User: The target is a Shewanella toxin of the RelE/ParE family, from a type II toxin-antitoxin system, and its partner is a 92-residue minibinder.

Target sequence: MIDLNTVISDVAIWTLEDIESFYTPYIGADRAADLTESLLRDTVSAIEEDPERYRFSARLADKGVRLRERITPDGQFTAIYDFDGETIEVLLFMSTKQDIESLLHRYMIVK

Starting binder: SDFYMAQYIPLLIIIIRKVFRENRDRFSPEVLRRYEELDRQFDANLNPRDWSEEQFDLLAEAVEAAEKLMGIEPFSGPAESFLDFKRRLKRR

This is the structural model for those sequences.
Amino acid sequence: MIDLNTVISDVAIWTLEDIESFYTPYIGADRAADLTESLLRDTVSAIEEDPERYRFSARLADKGVRLRERITPDGQFTAIYDFDGETIEVLLFMSTKQDIESLLHRYMIVK
Amino acid sequence: SDFYMAQYIPLLIIIIRKVFRENRDRFSPEVLRRYEELDRQFDANLNPRDWSEEQFDLLAEAVEAAEKLMGIEPFSGPAESFLDFKRRLKRR
Repeated sequence: MIDLNTVISDVAIWTLEDIESFYTPYIGADRAADLTESLLRDTVSAIEEDPERYRFSARLADKGVRLRERITPDGQFTAIYDFDGETIEVLLFMSTKQDIESLLHRYMIVK
Repeated sequence: SDFYMAQYIPLLIIIIRKVFRENRDRFSPEVLRRYEELDRQFDANLNPRDWSEEQFDLLAEAVEAAEKLMGIEPFSGPAESFLDFKRRLKRR
């Protein structure tokens, strides 16, 4: 039985908190918290299913840094992680500025 | 802009941590000491909106050391280098 360890870095937690804070005034605190909780949970589940499925970031690889990236199915967020064969380390979450308008349309029920 | 605080700086942090962790024995003792001070300050506060000029200076030093070691171009967004980014932060 392969024994995989998953660690969520302090930077990853901070970036989730920052994402949550950004969206709170637009969709409310409860929905913003649900968004980031789901993002974390879905990301960990997907990576644990096959830690080598997702490609190395081409931009970082050009700089000599081997870190993997996973883009969510809806294209709204990217997770950066590392995998050494035993440990998954989730390092960072980010949103794209190009998708901010579509995300606001999806969640802006009252505006 | 908030893009640099929310995305670019955190990205630099994880890159620098990986480079220093994997290449510790290739850096001078002085460079390692300065990096360890920076890393300790990360433990205290990861929100770059709250950082002093000294904290950004430490980050710039670590980035420069990593770039020299790896023989790579500065880590920057599409439109600017880290030094240009730092100069803009000082105006705010």

What does the site look like?

Model: All structures and effects here are computational predictions, and none has been confirmed by experiment. The target offers a hydrophobic surface including Val11, Trp14, Leu60, Leu91, Leu92 and Met94, along with the acidic Asp10, Asp18, Asp82 and Glu89. The binder meets it mainly through helix 1 and the loop after helix 2.

User: Taking the starting binder as the current lead, what do L11Q, R21I and L46V do?

Model: Binder Leu11 grazes target Arg59 and Leu92, Arg21 forms salt bridges with target Asp82 and Glu89, and loop residue Leu46 rests on target Asp10, Val11 and Trp14. Predicted binding is far weaker. The variant cannot be placed reliably, so its contacts are unknown. Lost charge pairing and reduced hydrophobic surface may both contribute.

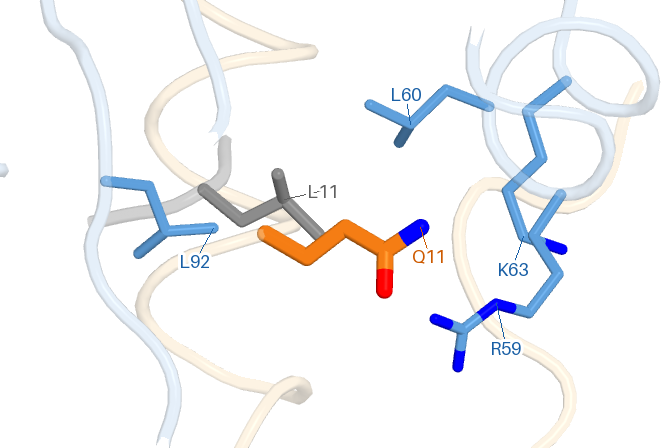
L11Q beside target Arg59, Leu60, Lys63 and Leu92, with the old side chain gray, the new one orange and target residues blue. Here and below, any dashes link polar atoms that lie close in one sampled model; a bond that most other predictions lack is treated as absent in the text.

User: What about Y4F?

Model: Binder Tyr4, early in helix 1, has no consistent target contact. Predicted binding is about the same, so the current lead stays. Phe4 reaches target Tyr107 and binder Phe3 meets target Gln98, but these additions seem to count for little.

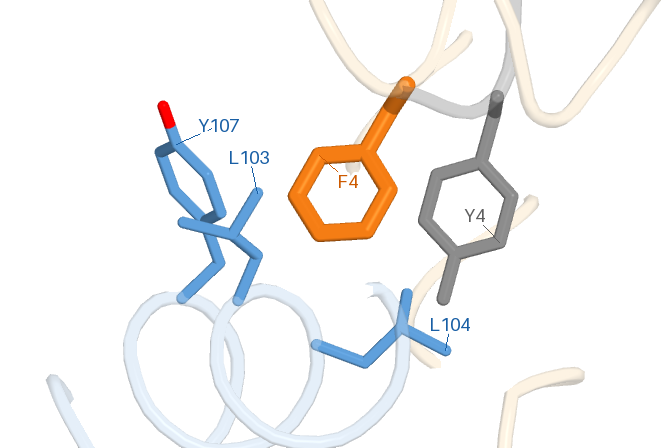
Y4F with target Leu103, Leu104 and Tyr107.

User: How does P10L fare?

Model: Binder Pro10, within helix 1, lies against target Trp14 and Thr15. This variant is predicted to bind better and becomes the current lead. Leu10 contacts target Val11 and Trp14, and the binder shifts, bringing its Phe3 to target Asp18 and Ile19 and its Tyr4 to target Ser95. Binder Arg17 and Arg21 lose their salt bridges to target Asp10 and Glu89 respectively, while binder Asp43 moves away from Asp10. Leucine probably suits both the helix and this hydrophobic patch better than proline.

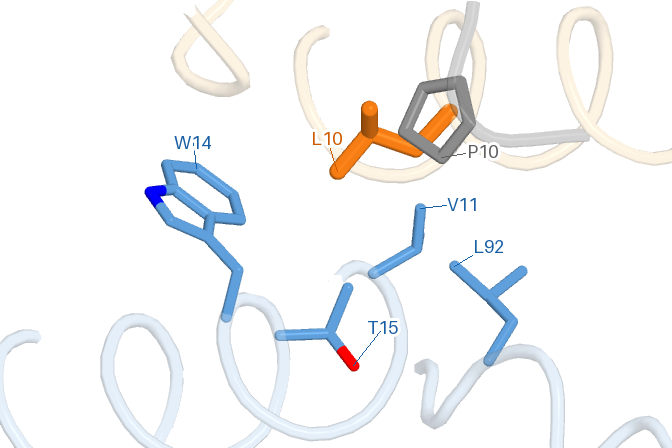
P10L among target Val11, Trp14, Thr15 and Leu92.

User: And F3Y, K18M and R49N together?

Model: Binder Phe3 touches target Asp18, Ile19 and Phe22. Lys18 lies along target Val65, Arg66 and Leu67, hydrogen bonds to the Arg66 backbone and pairs with Asp82, while Arg49 pairs with target Asp18. The variant is predicted to bind much worse. Tyr3 adds a hydrogen bond to target Ser95 as binder Gln7 loses one, Met18 retains only Val65 and Leu67, and Asn49 disengages. Losing the salt bridges is a plausible cause, though no mutation is isolated.

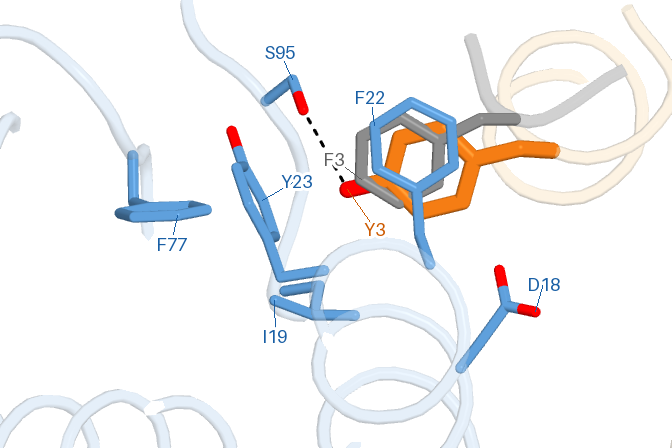
F3Y near target Asp18, Ile19, Phe22 and Ser95.

User: What happens with Y4S, Y8V and K18W?

Model: In helix 1, Tyr4 contacts target Ser95, Gln98 and Leu103, Tyr8 contacts target Ile100 and Leu103, and Lys18 pairs with target Asp82. Predicted binding is weaker. In a shifted pose, Ser4 only brushes the target and Val8 meets target Leu103 and Leu104. Trp18 still covers the target's Val65 loop but cannot form the salt bridge. The lost charge and lost tyrosine rings could each matter.

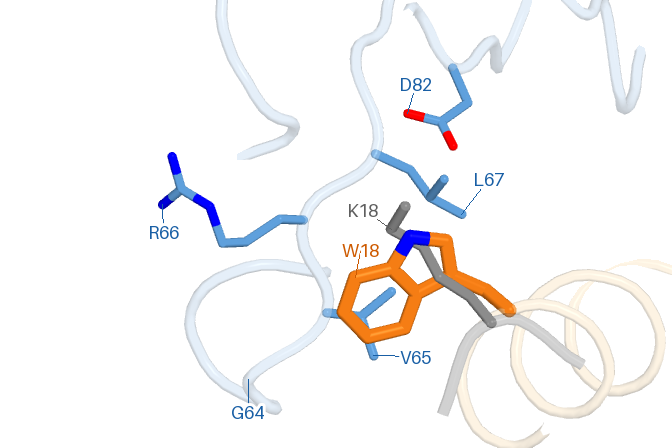
K18W with target Val65, Arg66, Leu67 and Asp82.

User: What about S1G, Q7N and L46Y?

Model: Binder Ser1 makes a backbone hydrogen bond with target Tyr107. Gln7 touches target Met94 and hydrogen bonds to the backbone and side chain of target Ser95, and Leu46 contacts target Asp10 and Trp14. This combination is predicted to bind worse. Gly1 loses contact and Asn7 keeps only Met94. Tyr46 adds target Val11, but the binder moves, parting its Leu10 from Val11 and its Pro48 from Trp14. Asparagine may be too short to reach Ser95, or the bulky tyrosine may displace the binder.

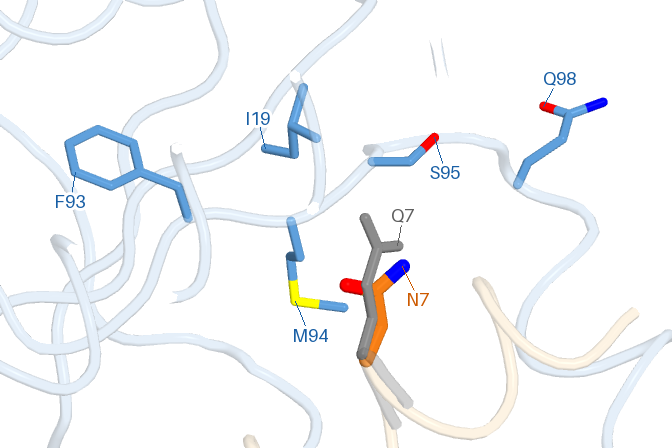
Q7N near target Met94, Ser95 and Gln98.

User: What does M70F do?

Model: Binder Met70, in helix 3, sits against target Gly64. Predicted binding hardly changes, and the mutation is not kept. Phe70 finds no lasting partner, while binder Leu11 gains target Leu60. The Gly64 contact appears dispensable.

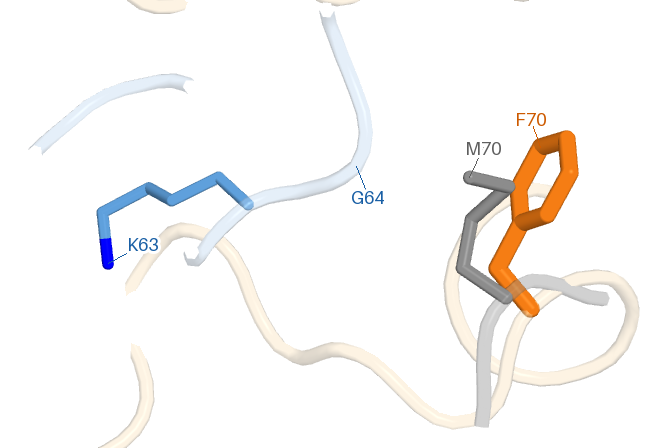
M70F beside target Lys63 and Gly64.

User: How about Y4F, L11V and E73Y?

Model: Binder Tyr4 contacts target Ser95, Gln98 and Leu103, Leu11 now rests on target Leu92 and Met94, and loop residue Glu73 skims target Lys63. The result is weaker predicted binding. Phe4 keeps only Gln98, Val11 trades Met94 for target Ile100, and Tyr73 stays peripheral. Binder Arg21 regains target Glu89, but Gln7 loses its bonds to Ser95 and Pro48 leaves target Trp14. Valine, shorter and less suited to helices, may seat helix 1 less well, though it is not tested alone.

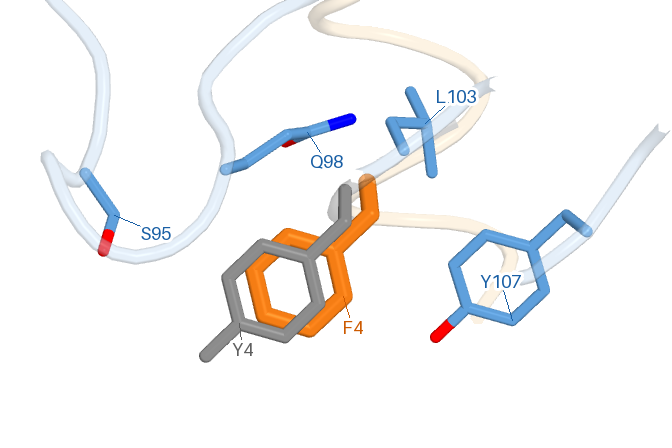
Y4F with target Ser95, Gln98, Leu103 and Tyr107.

User: And Y8N, N47R and R49L?

Model: Binder Tyr8 covers target Ile100 and Leu103. In the loop, Asn47 touches target Trp14 and Arg49 pairs with target Asp18. Predicted binding is much weaker. Asn8 and Leu49 lose contact, while Arg47 stays on Trp14. The pose changes, restoring binder Arg17's bridge to target Asp10 but costing contacts with target Ser95, and binder Pro48 leaves Trp14. Lost packing, lost charge and an altered loop are all candidate causes.

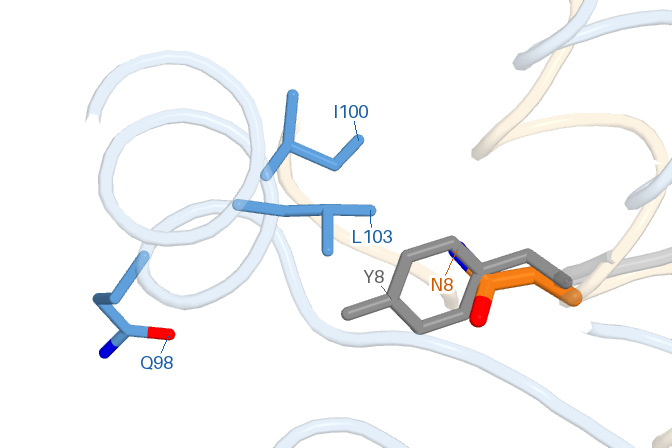
Y8N near target Gln98, Ile100 and Leu103.

User: What comes of Y4F, I14V and F42L?

Model: Binder Tyr4 touches target Ser95, Gln98 and Leu103, Ile14 in helix 1 touches target Val11 and Leu91, and Phe42 in helix 2 also meets Val11. Predicted binding is stronger, and these mutations join P10L in the current lead. Phe4 contacts target Ser95 and Ile100, Val14 keeps its partners, and Leu42 leaves the interface. Binder Leu46 gains Val11 and Arg17 pairs with target Asp10, although binder Asp43 also approaches that acid. Smaller side chains may let the binder settle around Val11, but no single mutation can take the credit.

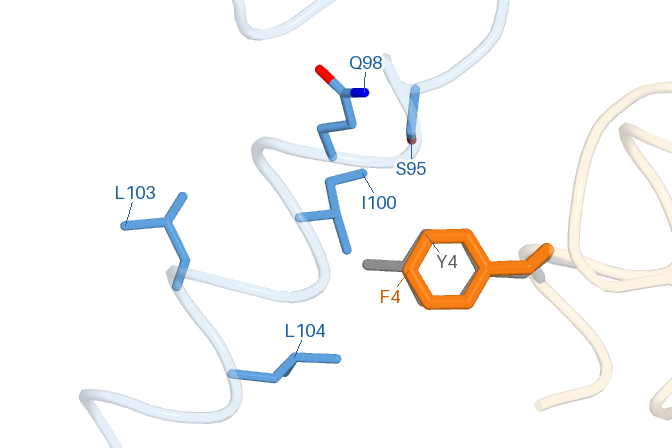
Y4F among target Ser95, Gln98, Ile100 and Leu103.

User: What about N47P, A79V and F85L?

Model: Binder Asn47 touches target Trp14, whereas loop residues Ala79 and Phe85 have no regular target partners. The variant is predicted to bind far worse. Pro47 still meets Trp14, and Val79 and Leu85 remain unengaged. As the binder shifts, its Phe4 leaves target Ser95 and Ile100, and its Gln7 loses the bond to the Ser95 backbone. Proline may reshape the loop, though the other mutations could affect the fold.

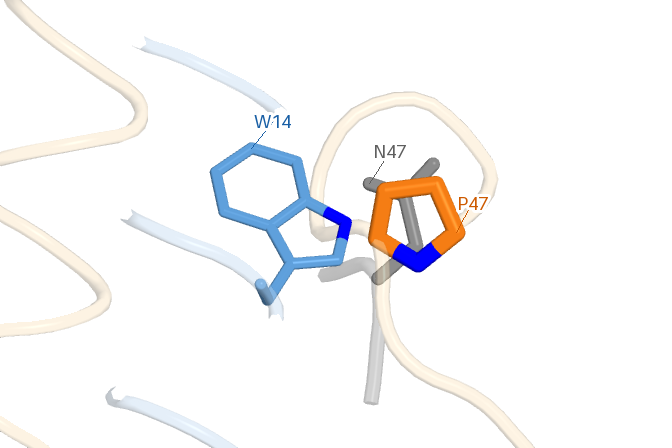
N47P beside target Trp14.

User: How do L12V, D43S and M70L fare?

Model: Binder Leu12 has no stable target contact, Asp43 sits near the like charge of target Asp10, and Met70 touches target Gly64. Predicted binding is essentially unchanged, so the current lead stands. Val12 and Ser43 do not engage the target, and Leu70 grazes target Lys63. These positions seem to contribute little.

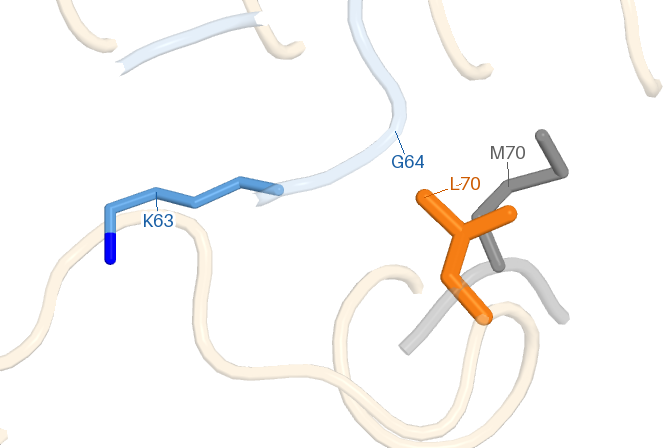
M70L near target Lys63 and Gly64.

User: And L11F, N45G and M70L?

Model: Binder Leu11 rests on target Leu92 and Met94, loop residue Asn45 is unengaged, and Met70 meets target Gly64. This variant is predicted to bind worse. Phe11 contacts target Leu60, Leu92 and Ile100, Gly45 stays clear, and Leu70 brushes target Lys63 and Val65. The pose moves, with binder Phe4 leaving target Ser95 and Gln7 losing a hydrogen bond to it. Since M70L appears tolerated in another variant, the larger ring or the flexible glycine is the likelier cause.

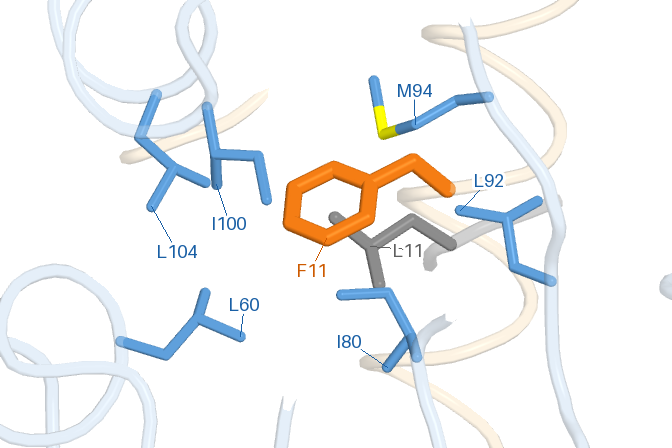
L11F among target Leu60, Leu92, Met94 and Ile100.

User: What does D43S do alone?

Model: Binder Asp43, in helix 2, lies close to target Asp10. Predicted binding stays about level, and the mutation is not carried forward. Ser43 removes the like-charge pairing without adding a contact, suggesting that any repulsion is mild.

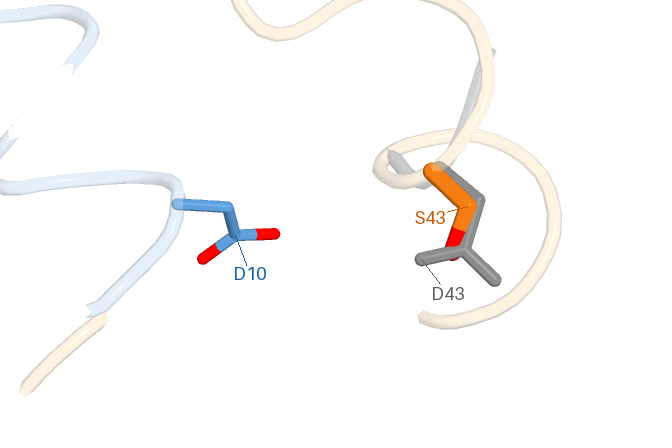
D43S beside target Asp10.

User: And N47P alone?

Model: Binder Asn47 lies against target Trp14. Predicted binding is far weaker, so the drop does not require A79V or F85L. Pro47 keeps the Trp14 contact, but the pose shifts again, with the same losses at binder Phe4 and Gln7. A change in this loop apparently affects how helix 1 sits.

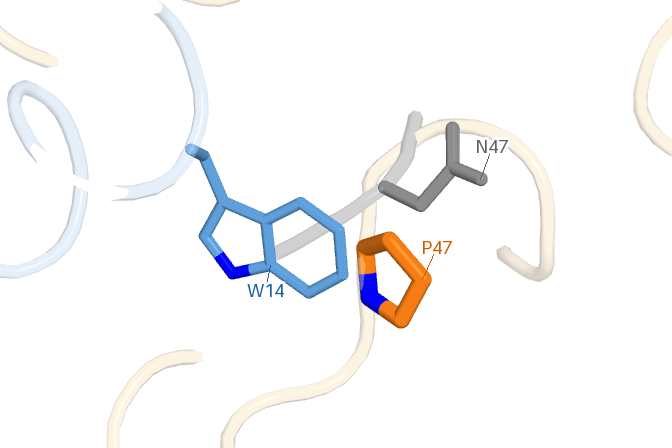
N47P with target Trp14.

User: What about N47Y?

Model: This replaces the same asparagine next to target Trp14, and the variant is predicted to bind much worse. Tyr47 touches Trp14, and in the shifted pose binder Tyr8 gains target Leu103 and Tyr107, yet the Phe4 and Gln7 losses recur. Proline, tyrosine and arginine all retain Trp14, so that contact does not explain the results. Asparagine may support a loop conformation that the others disfavor.

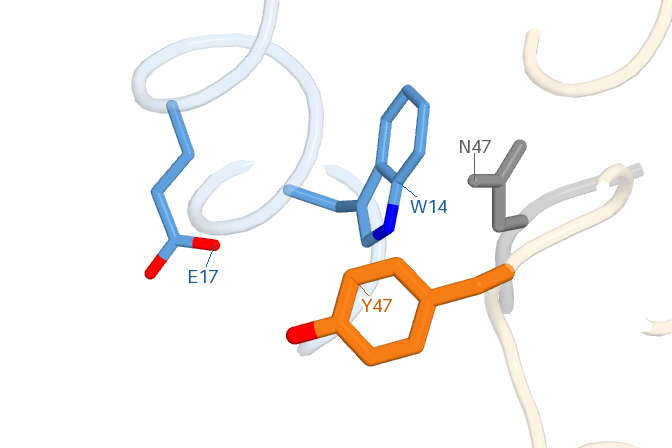
N47Y near target Trp14 and Glu17.

User: How does F4N fare?

Model: Binder Phe4 contacts target Ser95 and Ile100. The variant is predicted to bind about equally well and is not adopted. Asn4 touches and hydrogen bonds to target Gln98, while binder Leu10 loses target Val11. A polar contact can apparently stand in for the ring here.

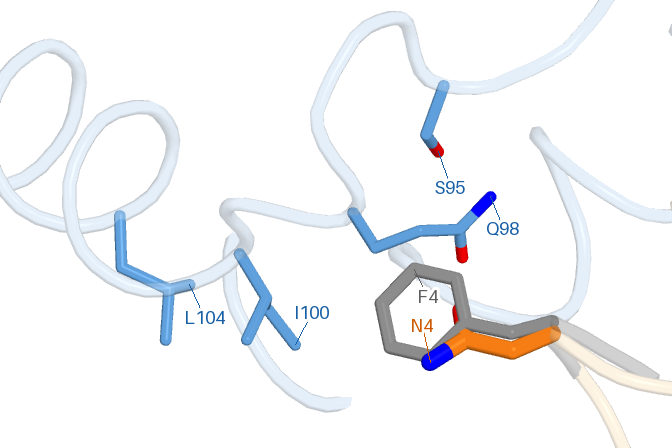
F4N with target Ser95, Gln98, Ile100 and Leu104.

User: What happens with E22D, W51F and A66V?

Model: Binder Glu22, in helix 1, is near the like charge of target Asp82, while Trp51 in the loop and Ala66 in helix 3 have no persistent target contacts. Predicted binding is similar, leaving the current lead in place. None of the new residues engages the target, and binder Lys18 no longer rests on target Arg66. Separating the acids seems to offer little.

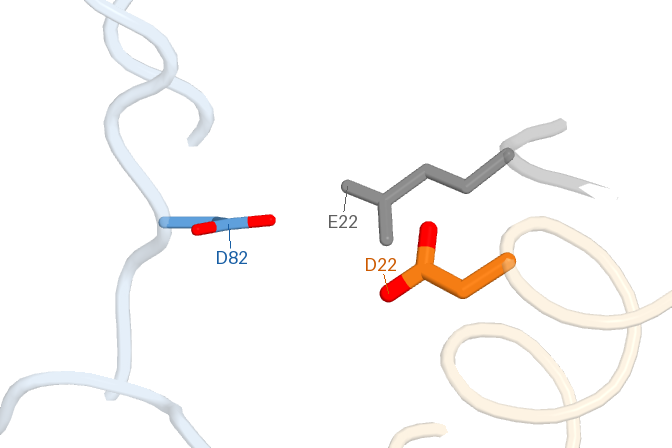
E22D beside target Asp82.

User: Which design comes out best overall?

Model: The variant carrying Y4F, P10L, I14V and F42L is predicted to bind better than the start, and its interface is modelled with confidence.

Final binder: SDFFMAQYILLLIVIIRKVFRENRDRFSPEVLRRYEELDRQLDANLNPRDWSEEQFDLLAEAVEAAEKLMGIEPFSGPAESFLDFKRRLKRR

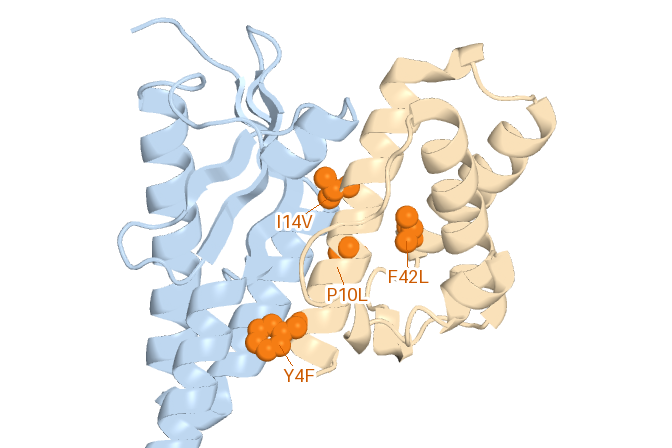
The final complex, with the target pale blue, the binder pale orange and side chains that differ from the start as orange spheres.

User: What does this target want from a binder?

Model: The predictions favor a helix with a moderately sized aliphatic face: binder Leu10 on target Val11 and Trp14, Leu11 on target Leu92 and Met94, Val14 on target Val11 and Leu91, and Ile15 on target Leu60. They also favor glutamine at binder position 7, since every variant that loses one of its hydrogen bonds to target Ser95 is predicted to bind worse.

Around that face, the favored design matches target acids with positive side chains: binder Arg17 with Asp10, Lys18 with Asp82, Arg21 with Asp82 and Glu89, and Arg49 with Asp18. Binder Leu46, Asn47 and Pro48 cover target Trp14.

The clearest things to avoid in the binder are proline at position 10 and replacing Asn47. Changing Leu11 or removing the charge at 18, 21 or 49 also accompanies weaker predicted binding, though that evidence comes only from combined mutations. Positions 4, 22, 43 and 70 appear more tolerant, and easing the like-charge pairs brings no predicted gain.